# A helical minibinder against an Rrf2 family regulator

## The starting design and how it sits

The starting design is a 63-residue minibinder whose two helices lie against an Rrf2 family transcriptional regulator from Bacillota. All structures and effects on binding described here come from computation, not experiment.

Target sequence, possibly one domain of the protein: MKYSTKVSDAVHIMAYIALSGGCPLPSGKIAESIRTNPGYVRQMMSALRKSGLLSSVKGHPRPALTREPSAITLLDVYKAVEGEKPLLHLDTHTNPECGVGVNIQLALQDYFDQIQQKAEKEMESITLQDILDNYQERIRQLK

Starting binder: SDIDIAEEIAYRAWEAFWDAMDEYFEEMEKNGDEEGSEEAEEIFDEMEEMFESMFERLRALRS

Predicted structure:
Amino acid sequence: MKYSTKVSDAVHIMAYIALSGGCPLPSGKIAESIRTNPGYVRQMMSALRKSGLLSSVKGHPRPALTREPSAITLLDVYKAVEGEKPLLHLDTHTNPECGVGVNIQLALQDYFDQIQQKAEKEMESITLQDILDNYQERIRQLK
Amino acid sequence: SDIDIAEEIAYRAWEAFWDAMDEYFEEMEKNGDEEGSEEAEEIFDEMEEMFESMFERLRALRS
Repeated sequence: MKYSTKVSDAVHIMAYIALSGGCPLPSGKIAESIRTNPGYVRQMMSALRKSGLLSSVKGHPRPALTREPSAITLLDVYKAVEGEKPLLHLDTHTNPECGVGVNIQLALQDYFDQIQQKAEKEMESITLQDILDNYQERIRQLK
Repeated sequence: SDIDIAEEIAYRAWEAFWDAMDEYFEEMEKNGDEEGSEEAEEIFDEMEEMFESMFERLRALRS
């Protein structure tokens, strides 16, 4: 099992859109920046459109953010591309005829829920603008 | 103008293309598919290229 990179990729897509001015922005160009395939980028952009984070610009064949980067949180992006999936997952294949097998997973769930709530609160405090500001600072430090 | 009409038609076609792709990806999710078919993705690549070319031409006509 590998950890999902969907949140990271979605942030990359949105940052690329915010930093790119004017020109057509086909999925293939965004995919080159991430080093992935255009199909994956289209699938991610579709999820972002469904969540209301991306839309069309009338008269232009390119995606646009629906609001300022300062109004888009990392939690917004997480919910858009992961939906209801938590960061930590229970093992749901334990033996239902074993009291320990069922009850230890339920007991663990309580703590996974607490961790998830704290993580979501932290993600809500981080905006796309915060990430863009960090990007700009890093670019400024390069010669 | 004719260019304004052509742009409106092109924009509506582009929206319909993305609406169709949104439906395609929604159906994939319902079926538990993680990836689209290679054939569908090739068609999507060709359509994005076509729209890019169309809007590039429309911009050139306005300048």

The binder's first helix runs from the target's Ser56 and the adjoining loop, Val57 to Arg62, to a target helix bearing Arg42, Ser46 and Arg49. The second binder helix also meets that Arg42 and extends to the target's Pro24, Pro26, Ser27 and Pro61. Each step makes one or more swaps in the running best binder, and they carry forward only if the variant comes out ahead.

## The target's loops at Gly59 and Pro26

Step 1 puts phenylalanine in place of Tyr11, which lies along the target from Ser56 to Gly59. The swap is predicted to be neutral and is not kept. The new ring still covers the target's Val57 to Gly59, suggesting that the hydroxyl adds little.

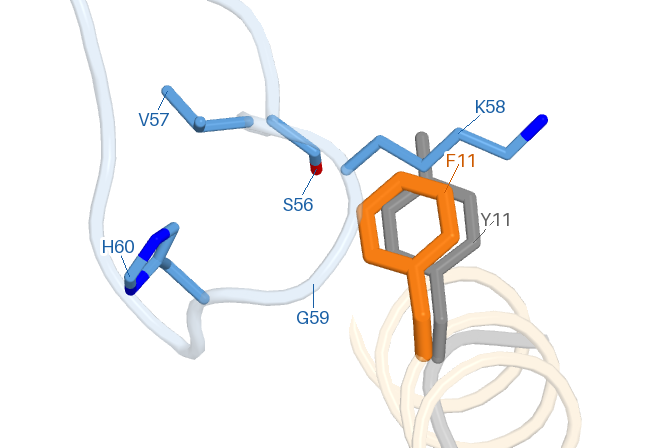
Phenylalanine (orange) in place of Tyr11 (gray), with target residues Ser56 to His60 in blue. In every panel, a dashed line is a polar contact in that particular model; some don't hold up in repeat predictions, and the text doesn't count them.

Step 2 tries serine in place of that same Tyr11, with glutamine in place of Asp19, which forms a salt bridge to the target's Arg49. Predicted binding is weaker. Serine hydrogen-bonds to the backbone of target Gly59 but leaves the rest of that stretch, glutamine finds no lasting partner, and the binder's Trp18 shifts off target Arg42 and Met45. Either swap could be responsible.

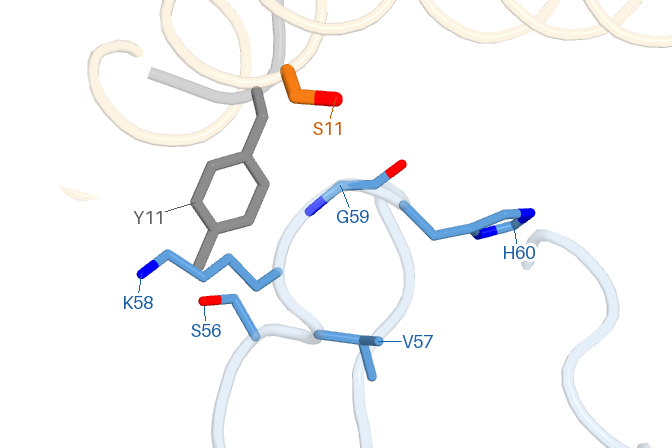
Serine in place of Tyr11, beside target residues Ser56 to His60.

Step 3 places tyrosine in place of Glu52, which rests against the target's Pro24 and Pro26. The variant comes out about level in the prediction, so the starting design remains the running best. Tyrosine adds packing and backbone hydrogen bonds to target Leu25 and Pro61. Losses elsewhere, including the contact between binder Phe44 and target Arg42, may offset these gains.

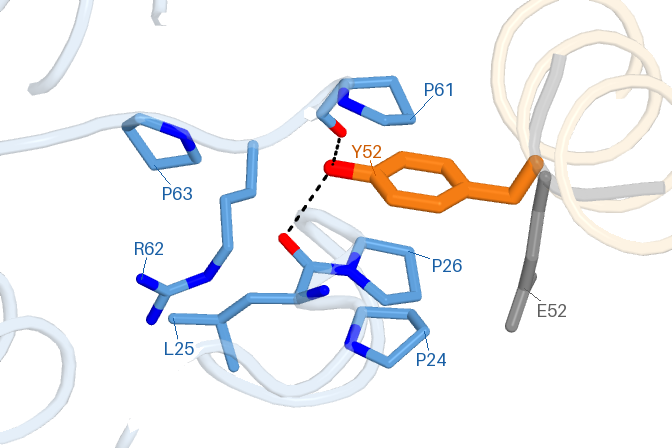
Tyrosine in place of Glu52, with target residues Pro24 to Pro26 and Pro61 to Pro63.

## Around the target's Arg42 and Gln43

Step 4 introduces aspartate in place of Phe44, whose ring lies against the target's Arg42. Predicted binding is far weaker, and the binder cannot be placed reliably. An acid might seem a natural partner for arginine, but the ring probably supplies packing that a short, charged side chain cannot.

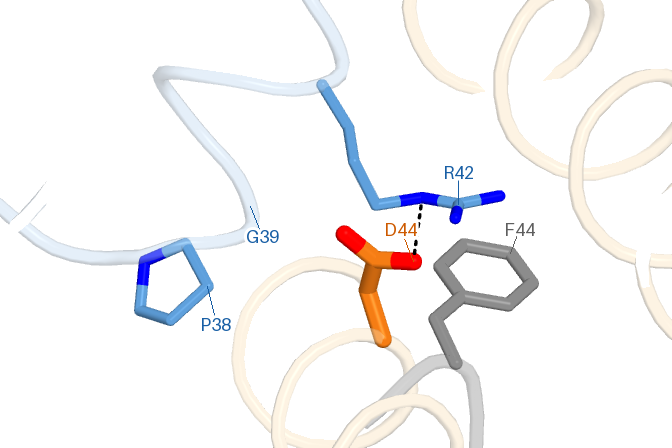
Aspartate in place of Phe44, near target Pro38, Gly39 and Arg42.

Step 5 uses leucine in place of Glu48, which hydrogen-bonds to the side chain and backbone of target Ser27 and pairs with target Arg42. The swap is predicted to be strongly deleterious, and no trustworthy pose emerges. Leucine can make none of those polar interactions, which is the likely cause.

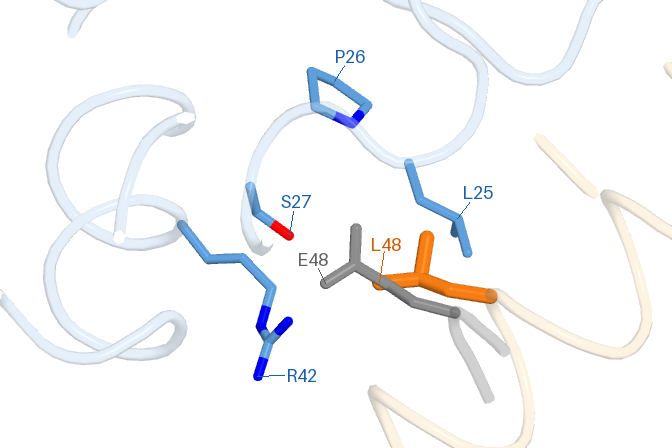
Leucine in place of Glu48, with target Leu25, Pro26, Ser27 and Arg42.

Step 6 has tyrosine in place of Met28, which only grazes the target's Gln43. This variant falls far behind in the prediction, with its position on the target uncertain. So faint an original contact does not explain the loss, though a rigid ring might disturb the binder's own packing.

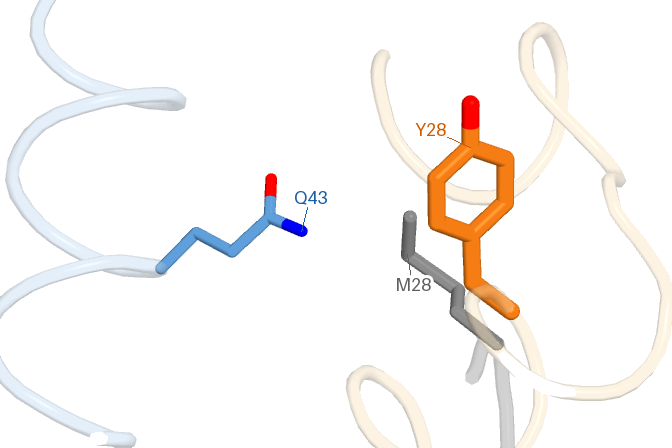
Tyrosine in place of Met28 near target Gln43, with the variant laid onto the earlier design's pose.

## The target's helix from Arg42 to Lys50 and the nearby loops

Step 7 combines phenylalanine in place of Tyr11, isoleucine in place of Asp22, aspartate in place of Glu41 and tyrosine in place of Glu52. Tyr11 and Glu52 meet the target loops as described above. Asp22 hydrogen-bonds to target Ser46 and pairs with target Arg49, while Glu41 holds target Arg42 through a salt bridge and a backbone hydrogen bond. The combination comes out ahead in the prediction and becomes the running best.

Isoleucine now lies across the target's Ser46, Arg49 and Lys50, and the binder's Glu26 gains a salt bridge to that lysine. Binder Phe11 reaches target His60, and binder Tyr52 bonds to the backbone of target Leu25 and Pro61. The binder's Asp41 keeps only the backbone bond, and its Asp19 loses the bridge to target Arg49. The swaps at 11 and 52 are each neutral alone, so the gain may come from the other two or from the combination.

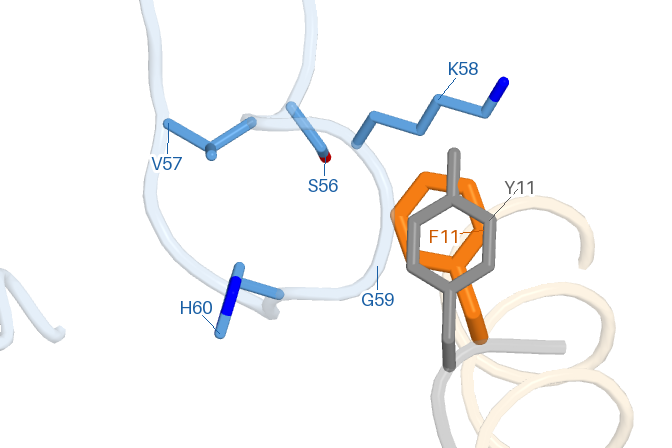
Phenylalanine in place of Tyr11, alongside target residues Ser56 to His60.

Step 8 puts threonine in place of Ile22, which spans target Ser46, Arg49 and Lys50. Predicted binding weakens. Threonine touches only the lysine, and is probably too small and polar to cover this patch.

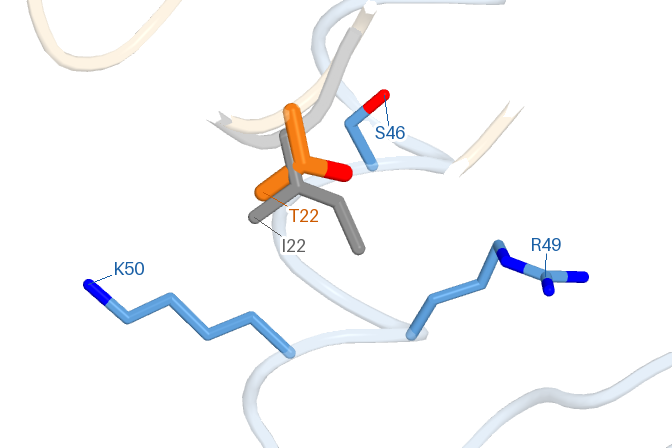
Threonine in place of Ile22, with target Ser46, Arg49 and Lys50.

Step 9 pairs leucine in place of the same Ile22 with aspartate in place of Glu26, which both leans on target Lys50 and forms a salt bridge with it. The pair comes out behind in the prediction. Leucine misses target Arg49, and aspartate keeps the bridge without the packing. Either loss of contact could account for the result.

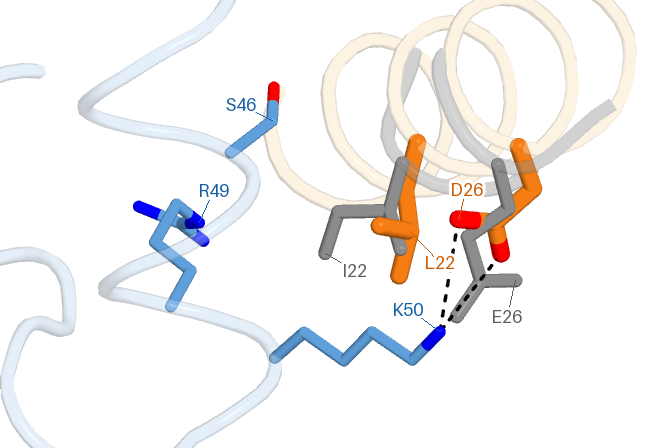
Leucine in place of Ile22 and aspartate in place of Glu26, by target Ser46, Arg49 and Lys50.

Step 10 tries tyrosine in place of Trp18, which sits against the target's Arg42, Met45 and Arg49. Predicted binding is much weaker. Of those partners, tyrosine retains only Arg49, suggesting that the broader indole ring is needed to span these turns of the target helix.

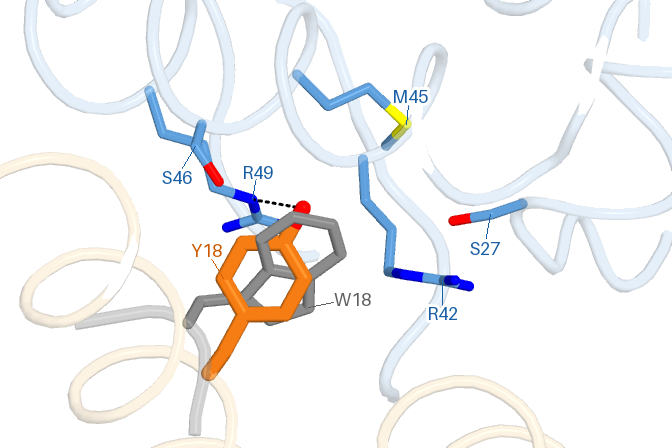
Tyrosine in place of Trp18, among target Ser27, Arg42, Met45, Ser46 and Arg49.

## Across both binder helices

Step 11 brings serine in place of Phe11, which covers target Ser56 to His60, and valine in place of Glu48, the partner of target Ser27 and Arg42. Together they are predicted to be highly deleterious, and the binder has no dependable placement. Loss of ring packing and loss of polar bonds may both contribute, in line with steps 2 and 5.

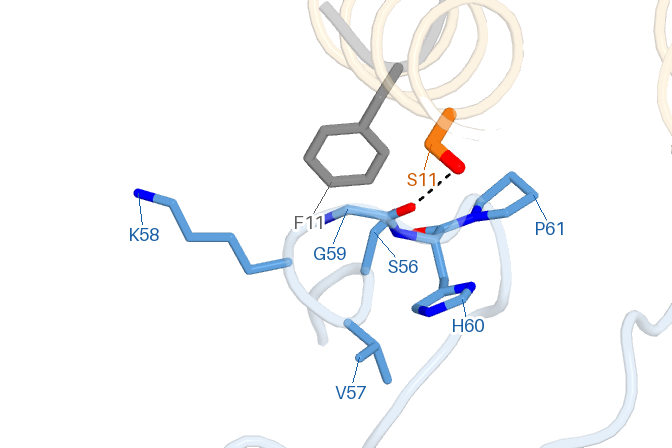
Serine in place of Phe11, next to target residues Ser56 to Pro61.

Step 12 has serine in place of Trp18 and leucine in place of Tyr52. The tryptophan covers target Arg42, Met45 and Arg49, while the tyrosine touches target Pro24, Pro26 and Pro61 and bonds to the nearby backbone. The variant comes out far behind in the prediction, without a credible pose. Step 10 suggests that losing the tryptophan could be enough, so the effect of leucine is unknown.

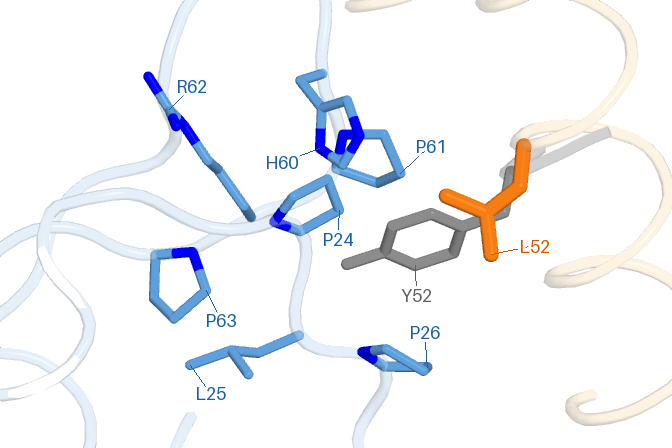
Leucine in place of Tyr52, with target Pro24 to Pro26 and His60 to Pro63.

Step 13 introduces glutamine in place of Phe25, which presses on target Arg42, Gln43 and Ser46. Predicted binding is far weaker. Glutamine merely brushes target Gly39, Arg42 and Gln43, and the binder's Phe44 also loses contact with that arginine. The ring at 25 seems to support packing beyond its own contacts.

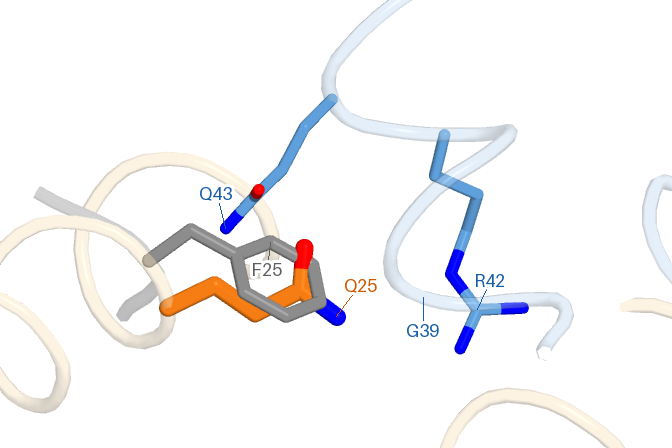
Glutamine in place of Phe25 near target Gly39, Arg42 and Gln43, with the old binder laid onto the new pose.

## The binder's first helix and connecting loop

Step 14 uses threonine in place of Glu7, which skims target Gly59, and serine in place of Glu26, the salt-bridge partner of target Lys50. The pair is predicted to be beneficial, and both swaps join the running best. Threonine's contact is just as faint, while serine hydrogen-bonds to the lysine. These contacts do not readily explain the gain, and neither swap can be credited alone.

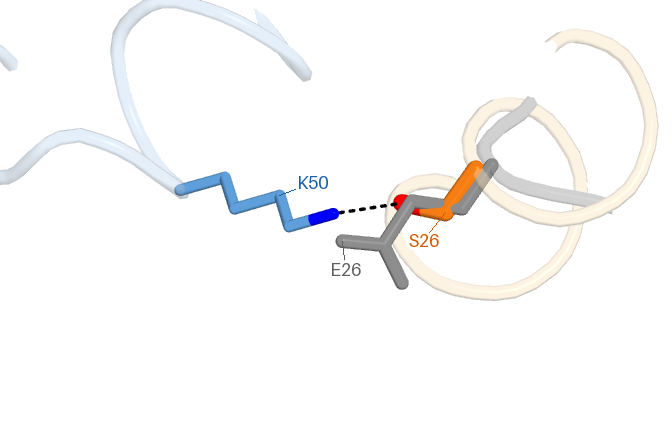
Serine in place of Glu26, beside target Lys50.

Step 15 puts glutamate in place of Met21, which lies against target Arg42. The swap is predicted to be strongly deleterious. Glutamate forms a salt bridge with the arginine, but the binder's Trp18 and Phe44 both lose their packing against it. The added charge pair appears to be a poor trade for that nonpolar enclosure.

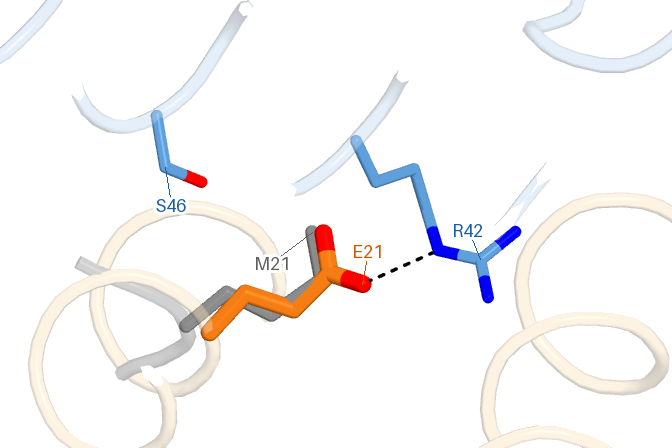
Glutamate in place of Met21, with target Arg42 and Ser46.

Step 16 combines tryptophan in place of Glu15, which hydrogen-bonds to target Ser56, with leucine in place of Phe25, the ring on target Arg42, Gln43 and Ser46. Predicted binding is much weaker, and the arrangement of the complex is unresolved. A lost hydrogen bond, crowding at 15 or reduced packing at 25 could each play a part.

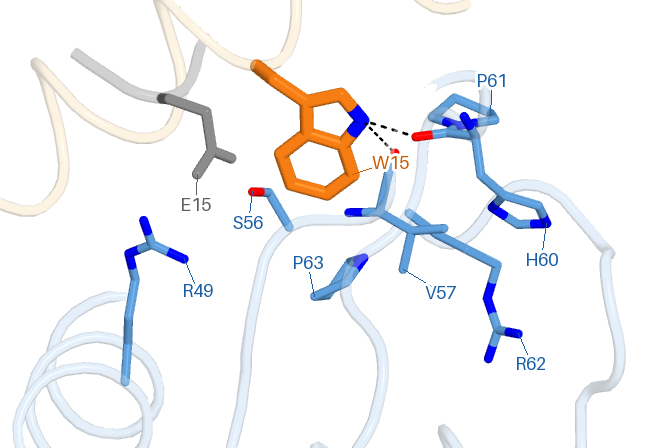
Tryptophan in place of Glu15, near target Arg49, Ser56, Val57 and His60 to Pro63.

Step 17 tries tryptophan in place of Ile22, which in the running best touches target Ser46 and Lys50. The variant lands far behind in the prediction and yields no reliable pose. Tryptophan is probably too bulky, which together with step 8 points to a site suited to a medium-sized nonpolar side chain.

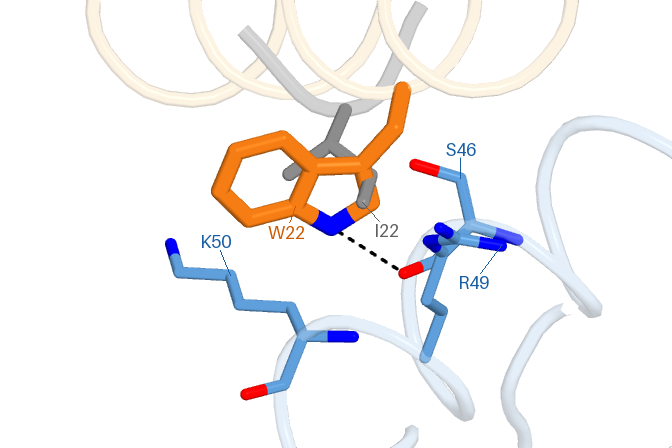
Tryptophan in place of Ile22, with target Ser46, Arg49 and Lys50.

Step 18 introduces leucine in place of Asp33, a binder loop residue with no persistent target contact. Predicted binding is stronger, and the variant becomes the running best. Leucine has no persistent contact either, so the interface offers no direct explanation. A change in the loop's shape or charge is one possibility.

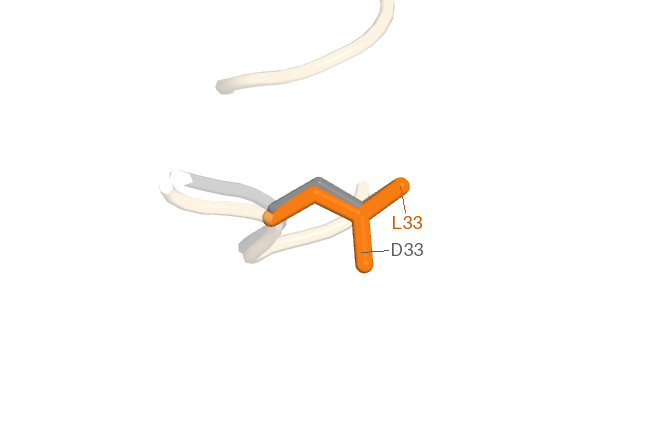
Leucine in place of Asp33, with no target residue close enough to be drawn.

## The interface as a whole

The best design overall carries the swaps from steps 7, 14 and 18, giving the binder Thr7, Phe11, Ile22, Ser26, Leu33, Asp41 and Tyr52. Its predicted binding is far stronger than that of the starting design, and its interface is modelled with confidence.

Final binder: SDIDIATEIAFRAWEAFWDAMIEYFSEMEKNGLEEGSEEADEIFDEMEEMFYSMFERLRALRS

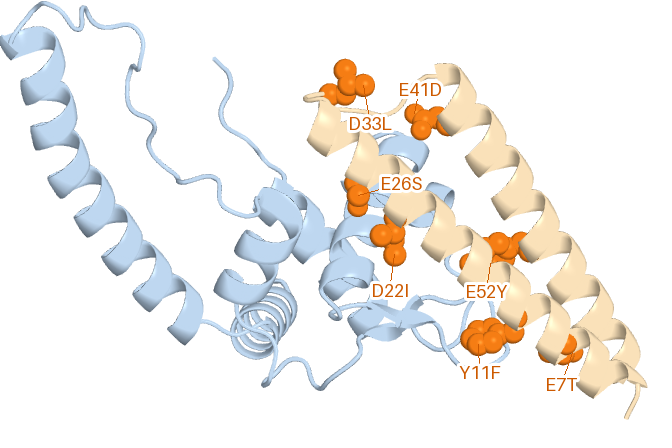
The final complex, with the target in pale blue, the binder in pale orange and side chains that differ from the start as orange spheres.

The predictions favor a binder that surrounds the target's Arg42 with both packing and charge. The binder's Trp18, Met21, Phe25 and Phe44 supply large nonpolar surfaces, while its Asp45 and Glu48 supply salt bridges, with Glu48 also bonding to target Ser27. Further along the target helix, isoleucine at binder position 22 suits Ser46 and the hydrocarbon stems of Arg49 and Lys50, and a small polar residue at binder position 26 is enough to meet that lysine. The favored design covers the target loops with aromatic rings at binder positions 11, 14, 52 and 55, with Tyr52 also bonding to the target backbone.

The predictions argue against shrinking the rings at binder positions 18 and 25, trading packing at 21 or 44 for an acid, making 48 nonpolar, or placing a large aromatic at 22 or 28. They also favor leucine over aspartate at loop position 33, so residues outside the contact surface deserve attention too.